# Redesigning a minibinder for a Klebsiella biotin carboxyl carrier protein

The target is the acetyl-CoA carboxylase biotin carboxyl carrier protein from Klebsiella pneumoniae.

Target sequence: VLIRNMTYAAPEATDVAGDGKIRAPMDGAVVNILVNEGDQVVKGQTLLILEAMKIQQQIKSELDGVVAEILGQQGQQVKKRQMLFSIQI

Starting binder: SLKRLLIMIRGGAVNFLRKNIGSPEDARQAWKKYEKLAKSPRSAIRVGRRFGKKIFKIVLKKTGDKKLARQFNREYRKHLRKLRRALQ

All structures and binding changes here are computed predictions, not measurements.

## Round 1: R28→I

Problem: Which direction does binding move with R28→I in the binder?

Solution: Nowhere; predicted binding stays about flat. R28, on helix 2, forms a salt bridge with the target's E37, while isoleucine makes no steady contact. That bridge seems dispensable, perhaps because the binder's R10 also pairs with E37. The starting design remains the template, the best design so far and the base for the next swap.

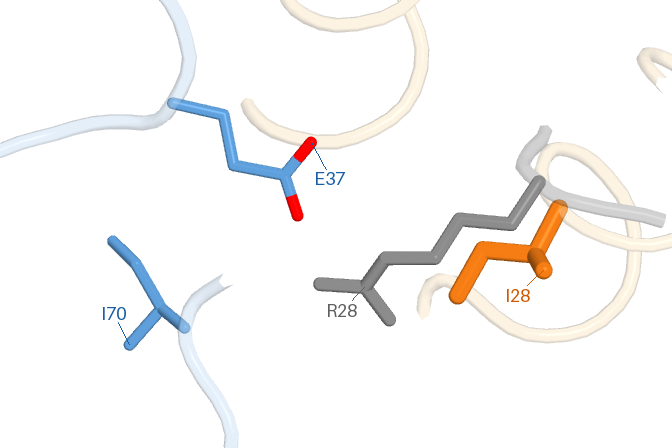
R28→I near E37 and I70, with the old side chain gray, the new one orange and target residues blue. Dashes in these pictures mark polar contacts in a single prediction; the text goes by what most predictions agree on, which may be fewer bonds.

## Round 2: R18→V

Problem: What happens to binding in the R18→V variant?

Solution: It likely drops sharply. R18, on helix 1, hydrogen-bonds to N36 in a target loop. Valine is short and has no side-chain donor, and the variant cannot be placed confidently on the target. The template keeps R18.

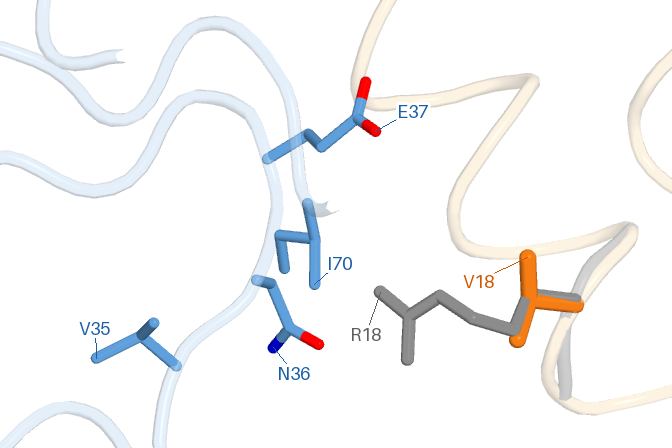
R18→V overlaid on the template's pose, near target V35, N36, E37 and I70.

## Round 3: I7→T and N15→S

Problem: How do I7→T and N15→S alter the interaction with the target?

Solution: The predicted interaction is diminished. On helix 1, I7 packs against the target's V66, A68 and Q88, while N15 rests on N36 and E37 and hydrogen-bonds to the E37 backbone. The variant has no reliable pose. Either smaller side chain could loosen the fit, and neither is kept.

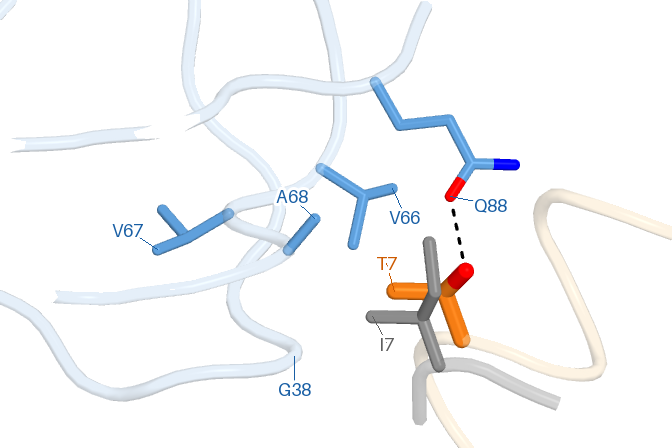
I7→T beside target G38, V66, V67, A68 and Q88.

## Round 4: R10→A and R18→T

Problem: Does binding survive R10→A and R18→T intact?

Solution: No, it is predicted to weaken greatly, with no convincing pose. Alanine cannot reproduce helix 1 residue R10's salt bridge to the target's E37 or its hydrogen bond to the A68 backbone. Threonine is probably too short to replace R18 at N36. The costs cannot be separated, and the template stands.

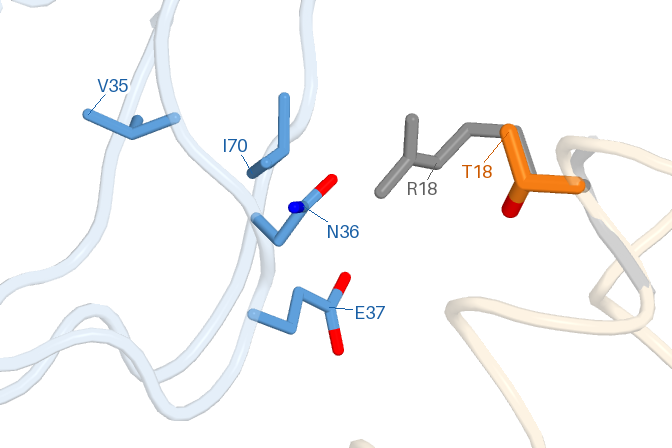
R18→T overlaid on the template's pose, near target V35, N36, E37 and I70.

## Round 5: N15→M

Problem: Which way does binding move with N15→M?

Solution: Steeply downward in the prediction, and the pose becomes uncertain. Methionine is longer and lacks the amide with which N15 can hydrogen-bond to the target's E37 backbone. This spot seems to need a compact polar group, so N15 stays.

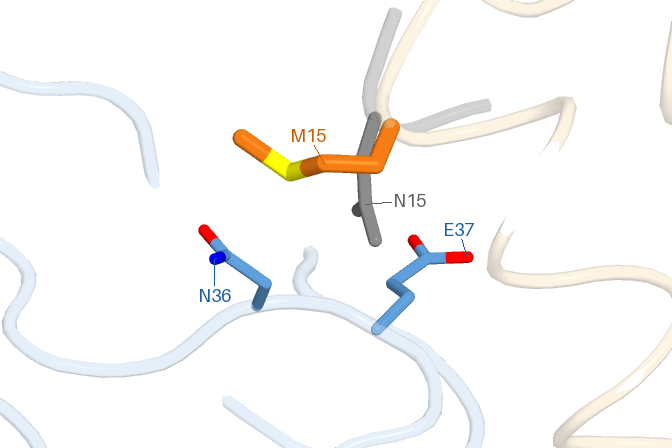
N15→M beside target N36 and E37.

## Round 6: R18→S

Problem: What happens to binding with R18→S?

Solution: It likely falls a long way, and no dependable pose emerges. Serine can hydrogen-bond but has little of the reach that takes R18 to the target's N36. Polarity alone is apparently not enough, and the swap is dropped.

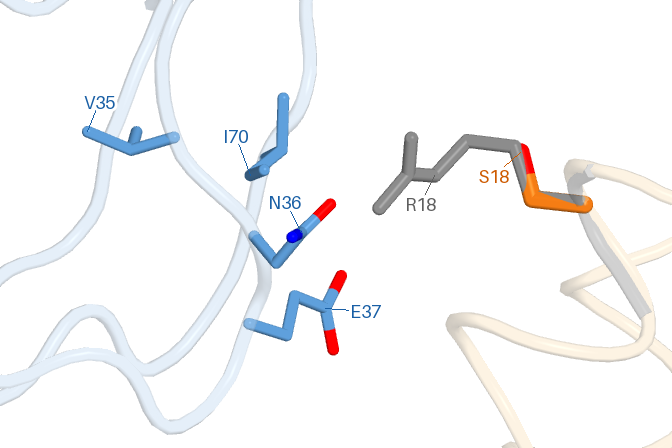
R18→S overlaid on the template's pose, near target V35, N36, E37 and I70.

## Round 7: R4→Y and L37→K

Problem: How do the binder swaps R4→Y and L37→K alter the interaction?

Solution: The predicted interaction is enhanced. Near the start of helix 1, R4 packs on the target's V66 and hydrogen-bonds to the I89 backbone. Tyrosine does the same and also packs against Q88 and I89. Elsewhere, the binder's K19 gains a hydrogen bond to target N36, and its M8 loses touch with target Q40.

Binder position 37, on helix 2, makes no steady contact before or after. The ring's broader packing is a plausible explanation, though neither swap is tested alone. Both enter the template.

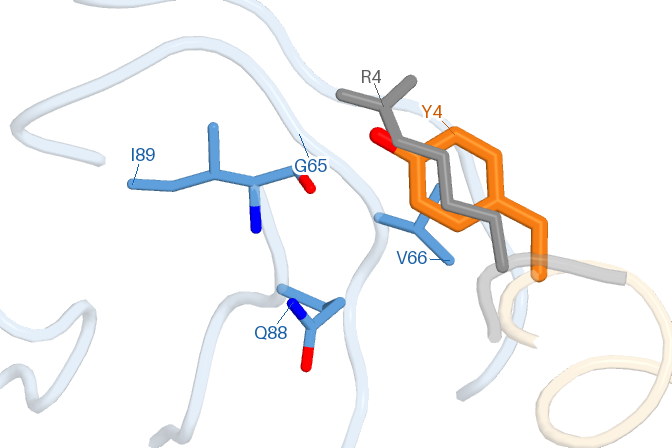
R4→Y beside target G65, V66, Q88 and I89.

## Round 8: M8→Y and R18→K

Problem: Does binding come through M8→Y and R18→K intact?

Solution: No, a large loss is predicted, with no reliable pose. M8, on helix 1, lies against the target's G38, where a ring may be too bulky. R18 now packs on target I70 as well as bonding to N36; lysine keeps the charge but lacks the branched guanidinium tip. Either swap could be responsible, and both are discarded.

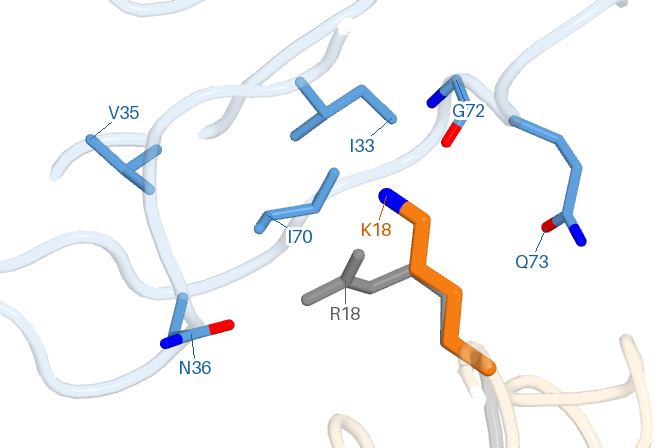
R18→K overlaid on the template's pose, near target I33, V35, N36, I70, G72 and Q73.

## Round 9: P24→S

Problem: Which direction does binding move with P24→S?

Solution: Downward, according to the prediction. P24, on helix 2, only grazes the target's Q73, and serine makes no steady contact. So little contact hardly explains the loss, though proline's rigidity may help shape the binder. P24 stays.

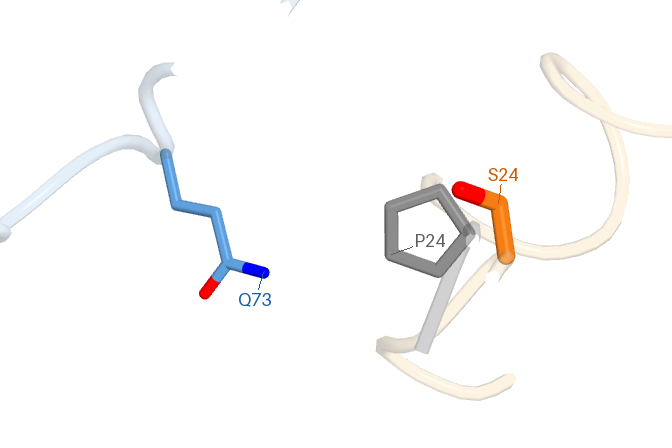
P24→S near target Q73.

## Round 10: I7→D and N15→Q

Problem: What happens to binding with I7→D and N15→Q?

Solution: It likely goes far down, leaving the pose unresolved. Aspartate puts a charge where I7 packs on the target's A68 and Q88. Glutamine keeps N15's amide but lengthens its tether, which could spoil the bond to the target's E37 backbone. Either may be at fault, and the template is unchanged.

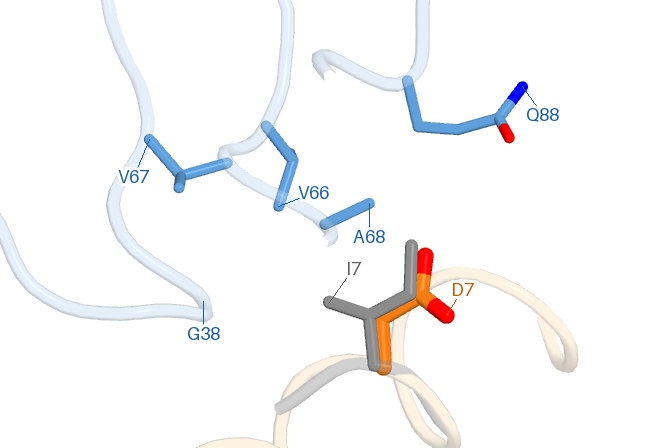
I7→D overlaid on the template's pose, near target G38, V66, V67, A68 and Q88.

## Round 11: N15→Y

Problem: How does N15→Y alter the interaction?

Solution: The predicted interaction is greatly diminished, with no trustworthy pose. Tyrosine can donate a hydrogen bond, but from the far end of a large ring. That probably suits N15's close fit against target N36 and E37 no better than methionine does. N15 remains.

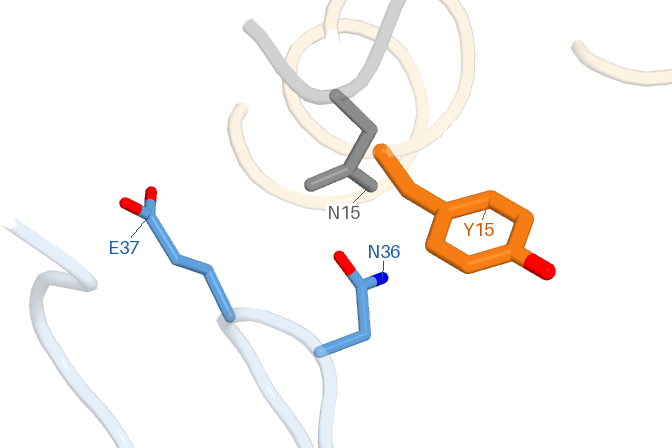
N15→Y beside target N36 and E37.

## Round 12: R18→E and P24→F

Problem: Does binding survive R18→E and P24→F intact?

Solution: No, predicted binding weakens severely and the placement is uncertain. Glutamate reverses the charge where R18 meets target N36 and I70, close to the acidic E37. Phenylalanine adds bulk where P24 brushes target Q73. Earlier losses at both positions make either a suspect, and neither is adopted.

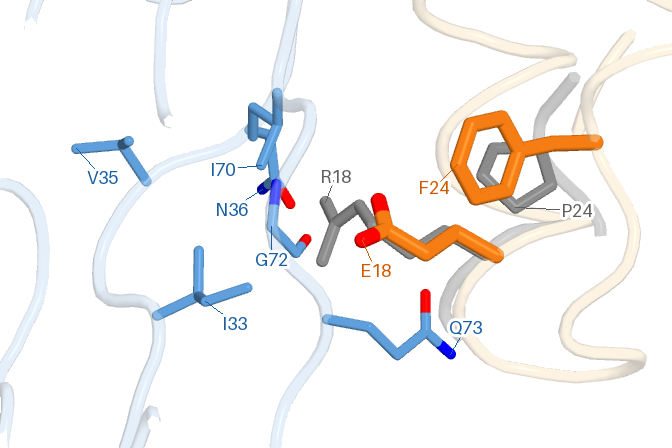
R18→E and P24→F overlaid on the template's pose, with target I33, V35, N36, I70, G72 and Q73.

## Round 13: Y4→K and R10→D

Problem: Which way does binding move with Y4→K and R10→D?

Solution: Downward in the model, and the binder adopts a different pose. Y4's contacts with target V66, Q88 and I89 vanish, with nothing steady from K4. D10 hydrogen-bonds to target Q74, whereas R10 holds E37 and the A68 backbone. Repulsion from E37 could drive the shift, but lost packing may also contribute. The template stays.

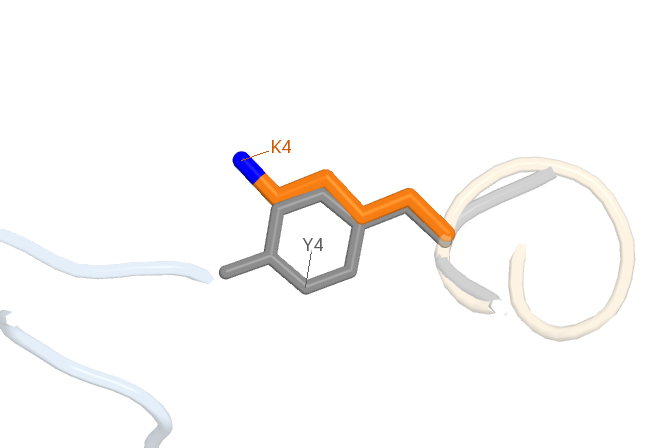
Y4→K with the old binder overlaid on the new pose, where no target residue is near enough to draw.

## Round 14: K19→E and E25→A

Problem: What happens to binding with K19→E and E25→A?

Solution: It likely drops steeply, and no clear pose remains. K19, on helix 1, hydrogen-bonds to target N36, and glutamate would bring negative charge toward the neighboring E37. E25, on helix 2, has no steady target contact. That points toward K19→E without isolating it. Both swaps are set aside.

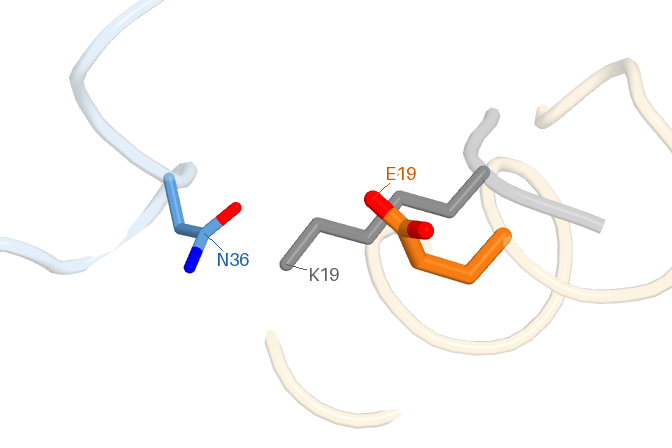
K19→E beside target N36.

## Round 15: I7→V and V14→I

Problem: How do I7→V and V14→I alter the interaction?

Solution: The predicted interaction is much diminished. V7 packs on target V66 and A68, where I7 packs on A68 and Q88. On helix 1, I14 rests against target E37 just as V14 does. R18, however, loses its hydrogen bond to target N36. These modest size changes may nudge the helix enough to disturb that bond, and neither is kept.

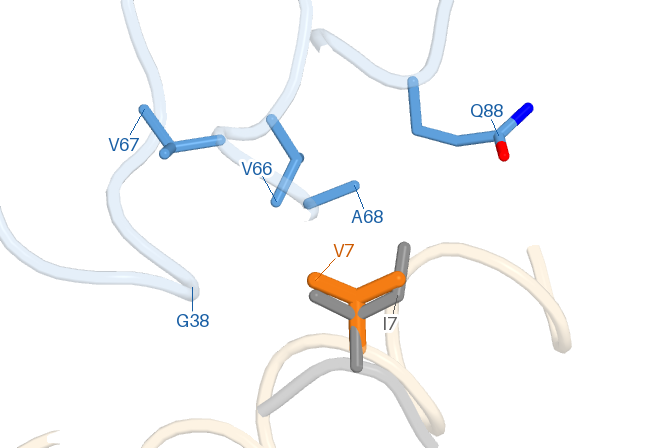
I7→V beside target G38, V66, V67, A68 and Q88.

## Round 16: Y4→I

Problem: Does binding come through Y4→I intact?

Solution: Yes, and it is predicted to improve. Isoleucine still packs on target V66 and Q88 but gives up tyrosine's packing and backbone hydrogen bond at I89. The contacts alone don't explain the gain, though a compact hydrophobic side chain may sit more comfortably on these strands. I4 joins the template.

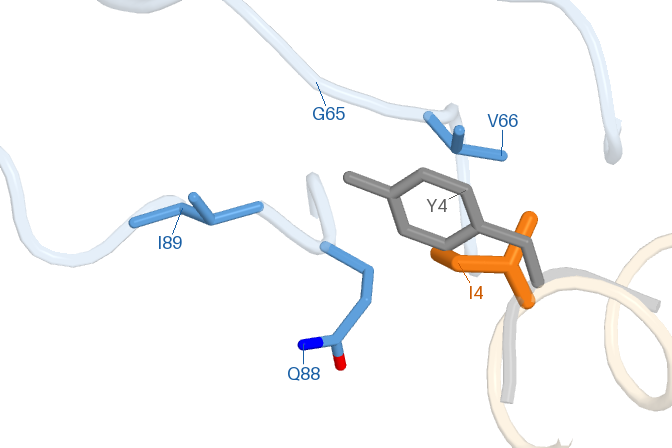
Y4→I beside target G65, V66, Q88 and I89.

## Round 17: V14→T

Problem: Which direction does binding move with V14→T?

Solution: Upward, the prediction says. Valine merely packs against the target's E37, while threonine hydrogen-bonds to it. The two have nearly the same shape, so the hydroxyl probably gives this acidic residue a partner without adding bulk. R18 also regains packing on target I70. T14 is carried forward.

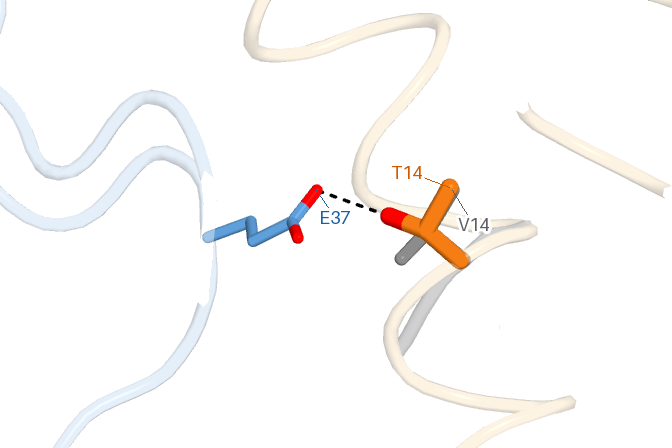
V14→T beside target E37.

## Round 18: R18→W

Problem: What happens to binding in the R18→W variant?

Solution: It likely goes down sharply. R18 hydrogen-bonds to target N36, packs on I70 and has a backbone hydrogen bond with Q73. Tryptophan only packs on Q73, and the binder's K19 loses its bond to N36 too. Bulk seems no substitute for arginine's long, flexible, polar side chain. R18 stays.

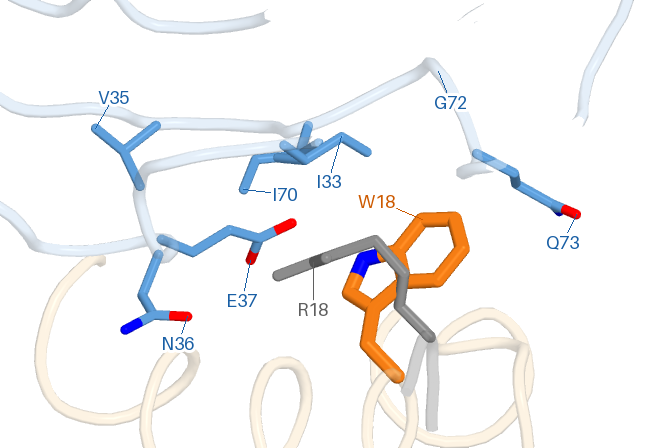
R18→W among target I33, V35, N36, E37, I70, G72 and Q73.

## Round 19: I7→Y and T14→L

Problem: How do I7→Y and T14→L alter the interaction?

Solution: The predicted interaction is greatly diminished, without a credible pose. Tyrosine may crowd I7's seat on target A68 and Q88, and leucine removes the hydroxyl that bonds to target E37. Their effects cannot be separated, and neither is retained.

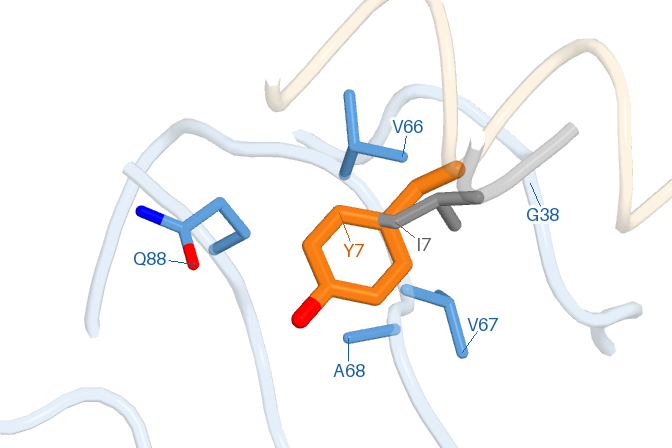
I7→Y beside target G38, V66, V67, A68 and Q88.

## What this target wants from a binder

The best design is the round 17 template, carrying R4→I, V14→T and L37→K. It is predicted to bind far better than the start, with a confidently modelled interface.

Final binder: SLKILLIMIRGGATNFLRKNIGSPEDARQAWKKYEKKAKSPRSAIRVGRRFGKKIFKIVLKKTGDKKLARQFNREYRKHLRKLRRALQ

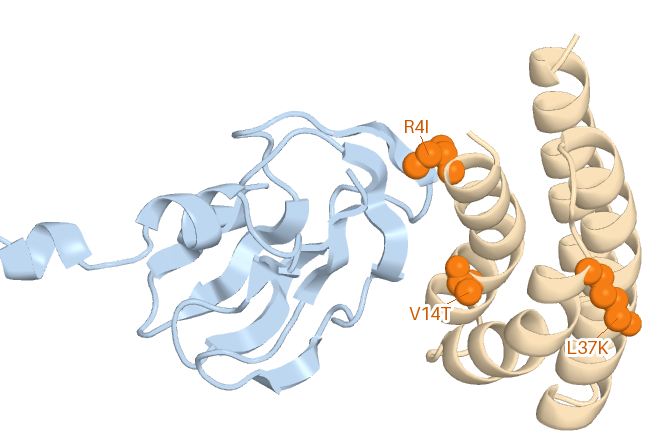
The final complex, with the target pale blue, the binder pale orange and side chains that differ from the start as orange spheres.

The predictions favor a helix 1 with hydrophobic side chains facing the target's strands and hydrogen-bond donors facing its N36–E37 loop. On the strands, the binder's I4 packs on V66 and Q88, I7 on A68 and Q88, and K3 hydrogen-bonds to Q88. Isoleucine is preferred to tyrosine at position 4. Every variant replacing I7 fares worse, although each carries another swap.

At the loop, target E37 takes a salt bridge from R10, a hydrogen bond from the small, polar T14 and a backbone hydrogen bond from N15. Target N36 is held by R18 and K19. Arginine at 18 and asparagine at 15 have the strongest support, since every lone replacement causes a large predicted loss.

On helix 2, the predictions prefer proline to serine at 24. R28 ends up contacting target E37, E69 and the I70 backbone, though it is replaceable in the starting design.

The predictions argue against shortening R18 or making it aromatic, and against enlarging N15. With less certainty, because these swaps come in pairs, they also discourage acidic residues at binder positions 7, 10, 18 and 19, and bulkier hydrophobic ones at 14.